The target was a WYL domain-containing protein from Bacillota, or possibly a single domain of it, and the binder was a helical minibinder of 64 residues. The structures and binding effects described here all came from computation, and none was measured.

Target sequence: MLRVSNQKDNNDDIKIKRLYADDVGICGKVIIIQNAMNKNVNVKIRYNSKQEILNKEIPPVKIVKFIDKNLFYLISIENGELAYYRINRIIDIKLTKTKSIVSDEDLKLLDIFDYGYHICNRH

Starting binder: SEEYVKLLKKLMEAFKGNREAFREIIAKMYKMFKKSGIDDPEDLEEYITNTIKFLLDLIKEEQQ

The predicted pose of the binder on its target:
């Protein structure tokens, strides 16, 4: 029966698994989204909502990571409301040349993230 | 660029000499960015550089 490796070996395995799993895909999508936000342009996404595959063009306004889970979300504002997209469920993403149109008033909706708000699947 | 090469070396060290896995990860970044519409070689290098910086930052956070 093979023994489980020591804690040092487990940490090295965890780092390698993070680089091989979906982490590279998530990190690359975060970089694409950051560039879209810097250029103030929409992104086109194909998104797995669990009920259906969504194809949407959305204005990216923020990326959040929730502390109690290693989850990254893309935040958009659509029709005056916050929209949340889990980045690991984004199948495809493309930059567009379409300027993002989000009012300064609607951007105030992002203030909730200044209070350390958590969004998780626990409930 | 010099920054790009330096970051590639740091990432390869995280792979503990697994050169095949390292090349596969770089190829996946390249393919993903091209599929996302980033075709210009200078843009591709910039996006890959920033992805590597982000990955290295995540690794550093885990070590704390």
């Amino acid at each position: 029966m093979l023994r489980v490796s020591n804690q040092k070996d487990n940490n090295d395995d965890i780092k390698i698994k993070r680089l091989y799993a979906d982490d590279v895909g998530i990190c690359g999508k975060v970089i694409i989204i950051q560039n879209a936000m810097n250029k103030n342009v929409n992104v086109k996404i194909r998104y797995n909502s669990k009920q259906e595959i969504l194809n949407k063009e959305i204005p990216p306004v923020k990326i959040v990571k929730f502390i109690d889970k290693n989850l990254f979300y893309l935040i958009s504002i659509e029709n005056g409301e916050l929209a949340y997209y889990r980045i690991n469920r984004i199948i495809d993403i493309k930059l567009t040349k379409t300027k993002s149109i989000v009012s300064d008033e609607d951007l105030k909706l992002l203030d909730i993230f200044d209070y350390g708000y958590h969004i998780c699947n626990r409930h | 660029s010099e920054e790009y090469v330096k970051l590639l070396k740091k990432l390869m060290e995280a792979f503990k000499g697994n050169r095949e896995a390292f090349r596969e990860i770089i190829a996946k970044m390249y393919k993903m960015f091209k599929k996302s519409g980033i075709d210009d070689p200078e843009d591709l290098e910039e996006y890959i550089t920033n992805t590597i910086k982000f990955l290295l930052d995540l690794i550093k956070e885990e070590q704390q």

The site lay mainly along the target's helical stretch from Y20 to N35, including nonpolar V24, C27, I31 and I32 and the glycines G25 and G28, with strand residues F72 and I93 alongside. The binder faced it chiefly with helices 2 and 3. Every substitution below was made in the binder and compared with the running best, initially the starting design.

The first trial, S36->A in helix 2, raised predicted affinity. The serine had hydrogen-bonded to the backbone of target I93. Alanine instead rested against target I32, while its backbone hydrogen-bonded to that of target L95. A small nonpolar group probably suited the isoleucine and let the backbones approach each other. A36 was carried forward.

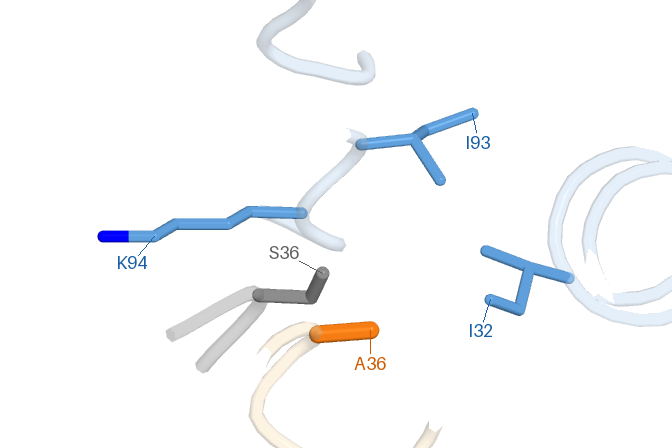
S36->A beside target I32, I93 and K94, with the old side chain gray, the new one orange and target residues blue. Here and below, any dashes link polar atoms that lie close in one sampled model; a bond that most other predictions lack is treated as absent in the text.

With E62->K in helix 3, predicted affinity increased. The glutamate had placed a negative charge near target D23, itself negative, and lysine formed a salt bridge with that aspartate. Exchanging repulsion for attraction was the likely explanation, and K62 joined the running best.

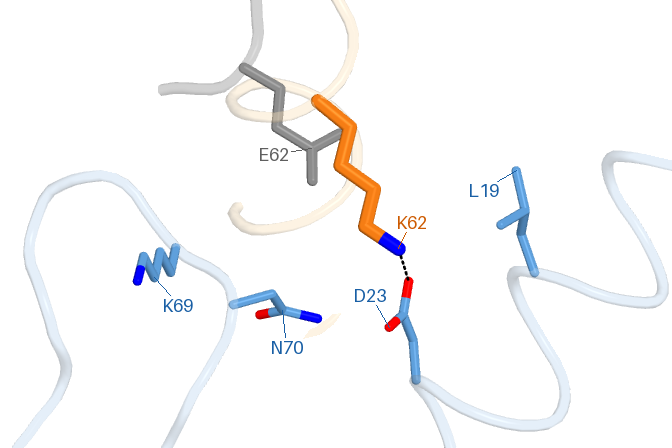
E62->K with target L19, D23, K69 and N70.

F54->N, also in helix 3, was predicted to be severely damaging. Phenylalanine had lain against target C27, V30 and F72, but asparagine reached only C27, and binder L55 lost its own contact with that cysteine. A short polar amide presumably covered this hydrophobic patch poorly, and new contacts elsewhere did not compensate. F54 stayed.

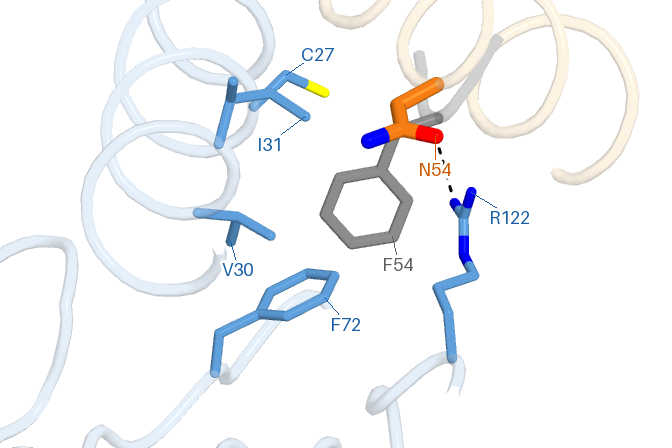
F54->N with target C27, V30, I31, F72 and R122.

Predicted affinity fell with T51->F, a helical turn away. Threonine had touched target C27, and the ring added target V24, while binder M32 and F33 also gained contacts. More contact did not mean a better fit: the ring may have been too bulky so near the target helix. It was discarded.

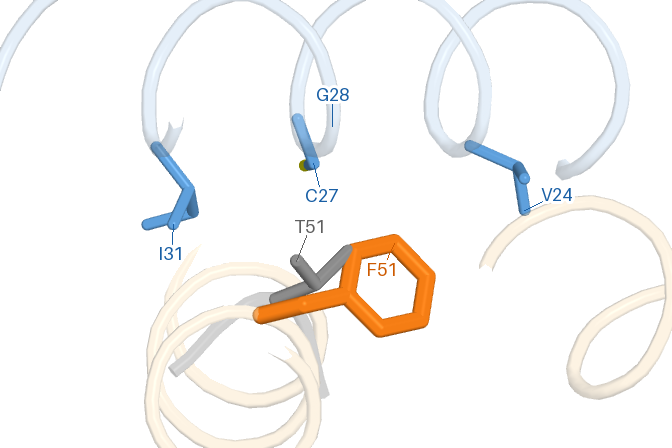
T51->F with target V24, C27, G28 and I31.

For K35->N + N50->L, predicted affinity was lower. In helix 2, the lysine had formed a salt bridge with target D92 while sitting near the like-charged target R46. Asparagine lost both interactions and only grazed target I93 and K94. In helix 3, leucine met target I31 just as N50 had. The cost could not be assigned to either substitution, and neither was kept.

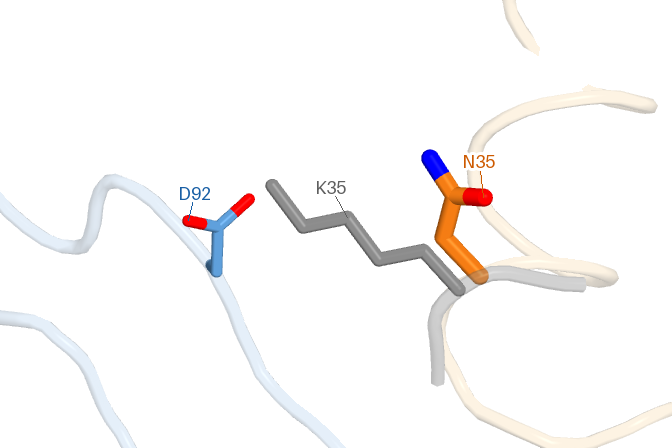
K35->N with target D92.

K16->H, in the loop after helix 1, left predicted affinity essentially unchanged. Lysine had leaned on target D13, whereas histidine found no lasting partner. That peripheral contact apparently mattered little, and the running best stood.

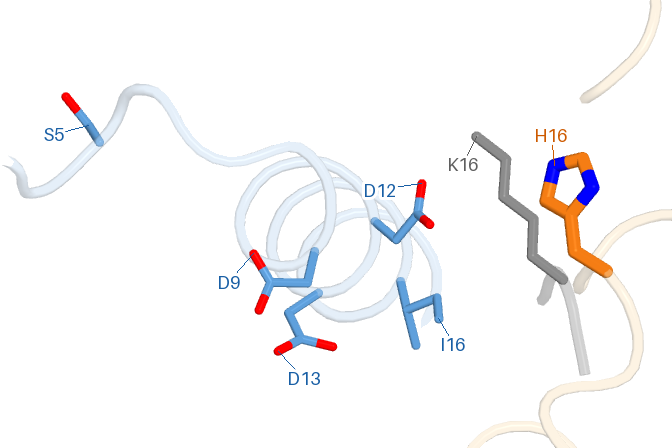
K16->H with target S5, D9, D12, D13 and I16.

A14->Y + I25->L was predicted to be tolerated, without a clear gain. In helix 1, alanine had only brushed target I16 and Y20, and tyrosine settled against Y20. In helix 2, leucine preserved the isoleucine's contacts with target Y20 and V24. Extra packing around Y20 seemed to offer little, and the pair was dropped.

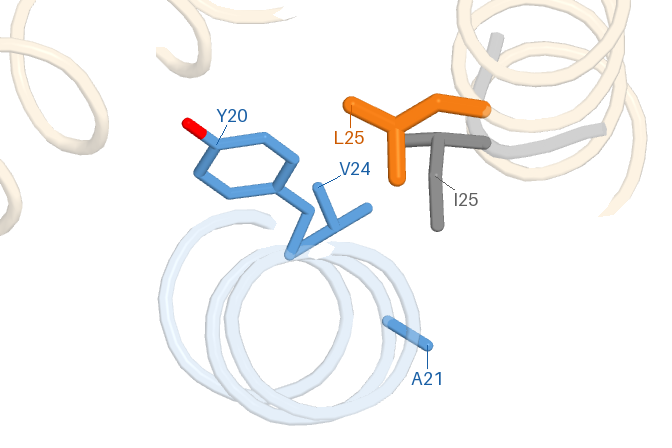
I25->L with target Y20, A21 and V24.

Predicted affinity held roughly level with the loop substitution N18->K. Asparagine had scarcely reached target K17, while the longer lysine lay against target D13 and I16 without forming a salt bridge. These edge contacts were perhaps too exposed to count for much, and N18 remained.

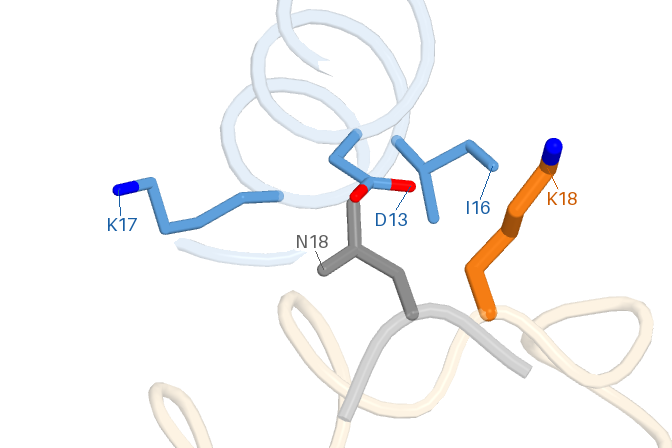
N18->K with target D13, I16 and K17.

T51->L made predicted affinity fall sharply. Leucine kept the threonine's contact with target C27 and added target G28. A glycine lets a neighboring helix come close, so a larger side chain here may have obstructed that approach. Size alone did not explain why leucine fared worse than phenylalanine. It too was rejected.

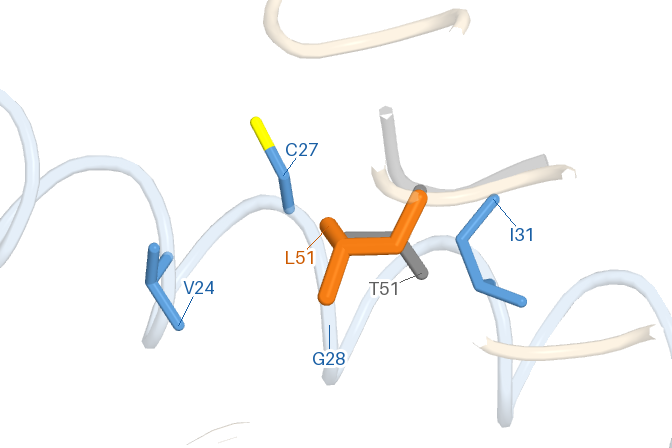
T51->L with target V24, C27, G28 and I31.

With T51->S + F54->I, predicted affinity was much lower. Serine made only glancing contact with target C27, G28 and I31. Isoleucine retained target C27 and V30 but exchanged F72 for I31, and the binder shifted on the target. Losing reach to F72 was a plausible cause, though the serine could also have contributed. Both were set aside.

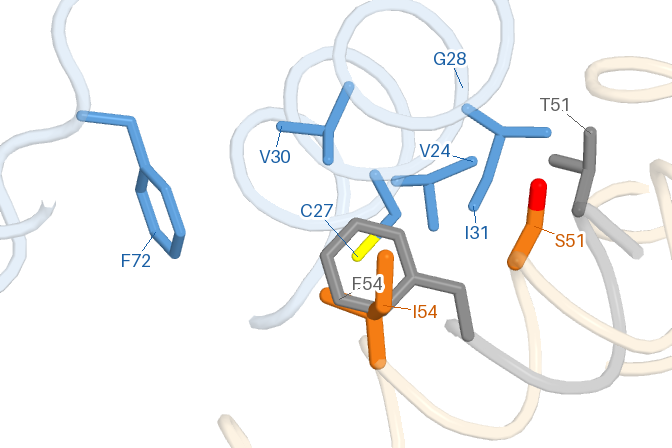
T51->S + F54->I with target V24, C27, G28, V30, I31 and F72.

Predicted affinity decreased steeply with F54->W + L58->F in helix 3. Tryptophan added target I31 to the patch of C27, V30 and F72. At 58, phenylalanine added target D23 and I26 to the leucine's C27 and F72. Binder L55, however, lost touch with C27. Together the large, rigid rings may have crowded the interface, and neither was retained.

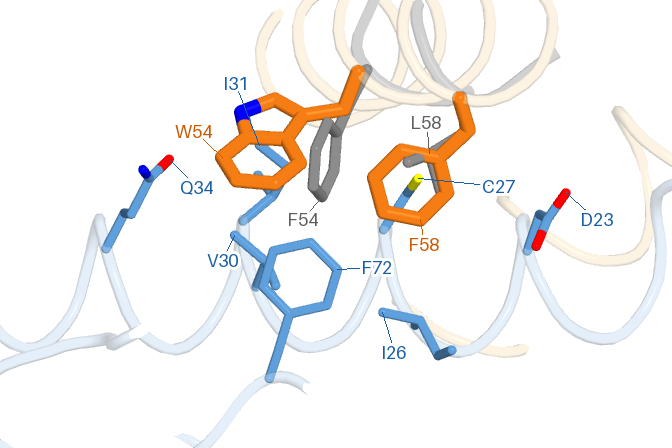
F54->W + L58->F with target D23, I26, C27, V30, I31, Q34 and F72.

K35->S + F54->M was predicted to be advantageous. Serine gave up both the salt bridge to target D92 and the repulsion from target R46, just skimming target I93 and K94. Methionine kept the phenylalanine's partners, target C27, V30 and F72, and binder L58 gained contact with target D23. A flexible hydrophobic chain may have fitted the patch more comfortably, but neither substitution was tested alone. Both entered the running best.

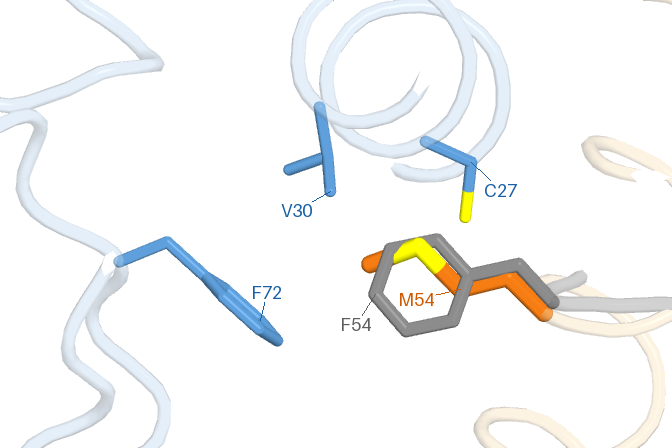
F54->M with target C27, V30 and F72.

L55->E + L58->M, in helix 3, lowered predicted affinity greatly. L55 had rested on target D23, V24 and C27. Glutamate touched target Y20, V24 and C27 but brought its negative charge close to D23. Methionine only grazed target D23 and C27, where L58 had sat firmly. Repulsion and looser packing probably both contributed, and the leucines stayed.

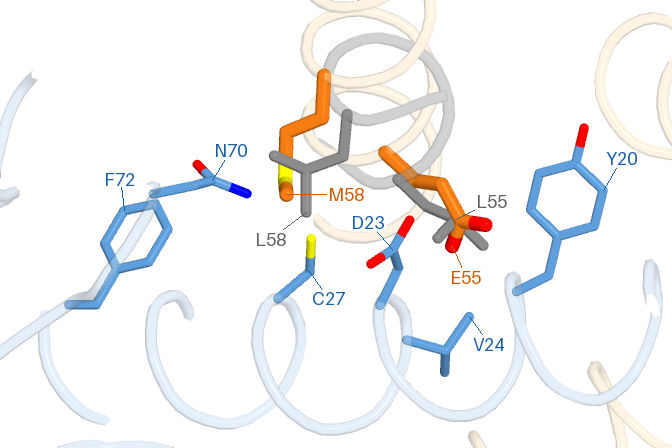
L55->E + L58->M with target Y20, D23, V24, C27, N70 and F72.

Predicted affinity hardly moved with I25->G in helix 2. Removing the side chain lost the packing on target Y20 and left only a faint touch on target V24. Meanwhile, binder A14 gained a backbone hydrogen bond to Y20 and binder M32 reached target I32. Either these offset the loss or the isoleucine had contributed little. The running best kept I25.

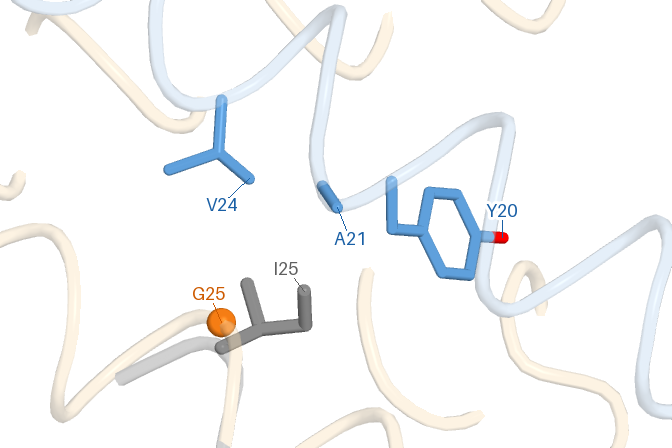
I25->G with target Y20, A21 and V24.

Predicted affinity rose with K31->R + Y47->S. Neither lysine nor arginine at 31, in helix 2, held a stable target contact. In helix 3, tyrosine had covered target I31, I32 and N35, whereas serine hydrogen-bonded to N35. Binder M32, F33 and I38 gained contacts with target K29, I31 and N35, respectively. Removing the ring may have let them settle closer, although an indirect effect of arginine could not be excluded. Both were carried forward.

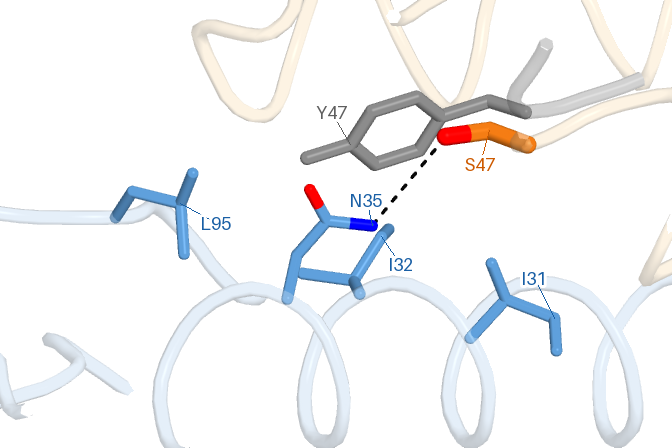
Y47->S with target I31, I32, N35 and L95.

For E24->D + L55->R + E61->A, predicted affinity was far lower. The shorter aspartate in helix 2 lost a salt bridge to target K17, and alanine in helix 3 lost one to target K65. Arginine kept the leucine's partners, added target L19 and formed a salt bridge with target D23, but the binder shifted position. The lost bridges, a charge beside nonpolar V24 and C27, or both could have been responsible. The set was discarded.

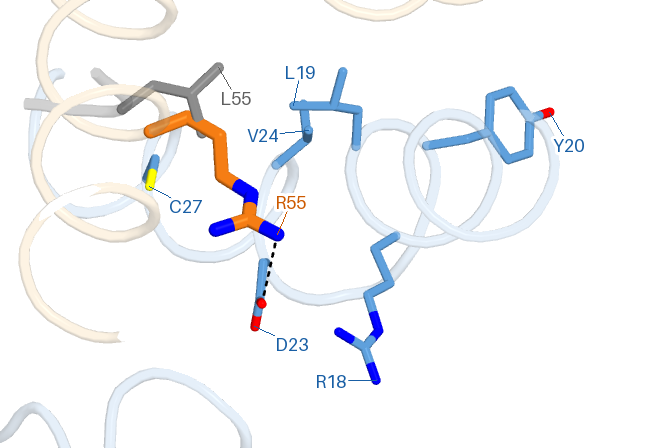
L55->R with target R18, L19, Y20, D23, V24 and C27.

F15->L + A21->L + T51->G gave higher predicted affinity. In helix 1, leucine gave up the phenylalanine's packing on target Y20 and only brushed target I16. In helix 2, L21 lay against I16, a better hydrophobic match than the alanine's partner, target K17. Glycine at 51 made just light contact with target C27 and I31, perhaps allowing the helices to sit closer. That would fit the losses with bulky residues there, but the credit could not be divided. All were adopted.

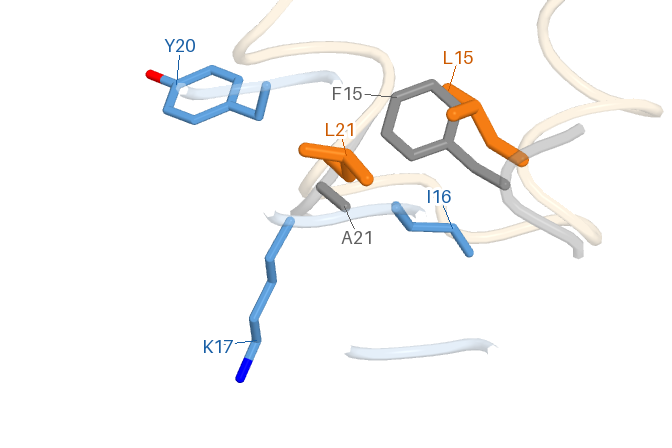
F15->L + A21->L with target I16, K17 and Y20.

D43->E in helix 3 left predicted affinity about the same. Both acids formed a salt bridge with target K39, suggesting that either length could reach the flexible lysine. Binder I38 lost contact with target I32 at no evident net cost, and D43 was retained.

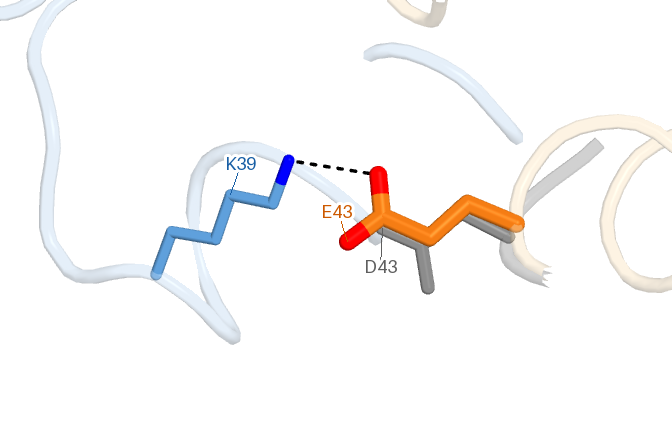
D43->E with target K39.

The overall best design therefore carried F15->L + A21->L + K31->R + K35->S + S36->A + Y47->S + T51->G + F54->M + E62->K. Its predicted affinity was much higher than that of the starting design, and its interface was modelled with confidence.

Final binder: SEEYVKLLKKLMEALKGNRELFREIIAKMYRMFKSAGIDDPEDLEESITNGIKMLLDLIKEKQQ

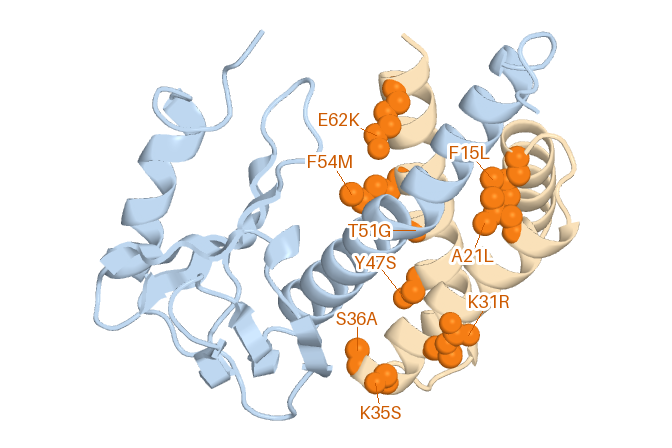
The final complex, with the target pale blue, the binder pale orange and side chains that differ from the start shown as orange spheres.

Overall, the predictions favored a close hydrophobic fit along the target helix. Binder M29, M32, F33 and I38 covered the target surface from V24 to N35, though they were never varied. Helix 3 did best with methionine or phenylalanine at 54, spanning target C27, V30 and F72, and with leucines at 55 and 58. Small side chains were favored where the chains came close: alanine at 36 and, as parts of combined changes, serine at 47 and glycine at 51.

Around that core, the predictions favored lysine at 62 opposite target D23, and the best design kept acids at 43 and 61 facing target K39 and K65. Added contacts from binder positions 14 and 18 brought little. The choices to avoid were bulk at 51, a short polar residue at 54 and negative charge near target D23. Enlarged rings at 54 and 58 together, and either charge at 55, also appeared only in designs with much lower predicted affinity.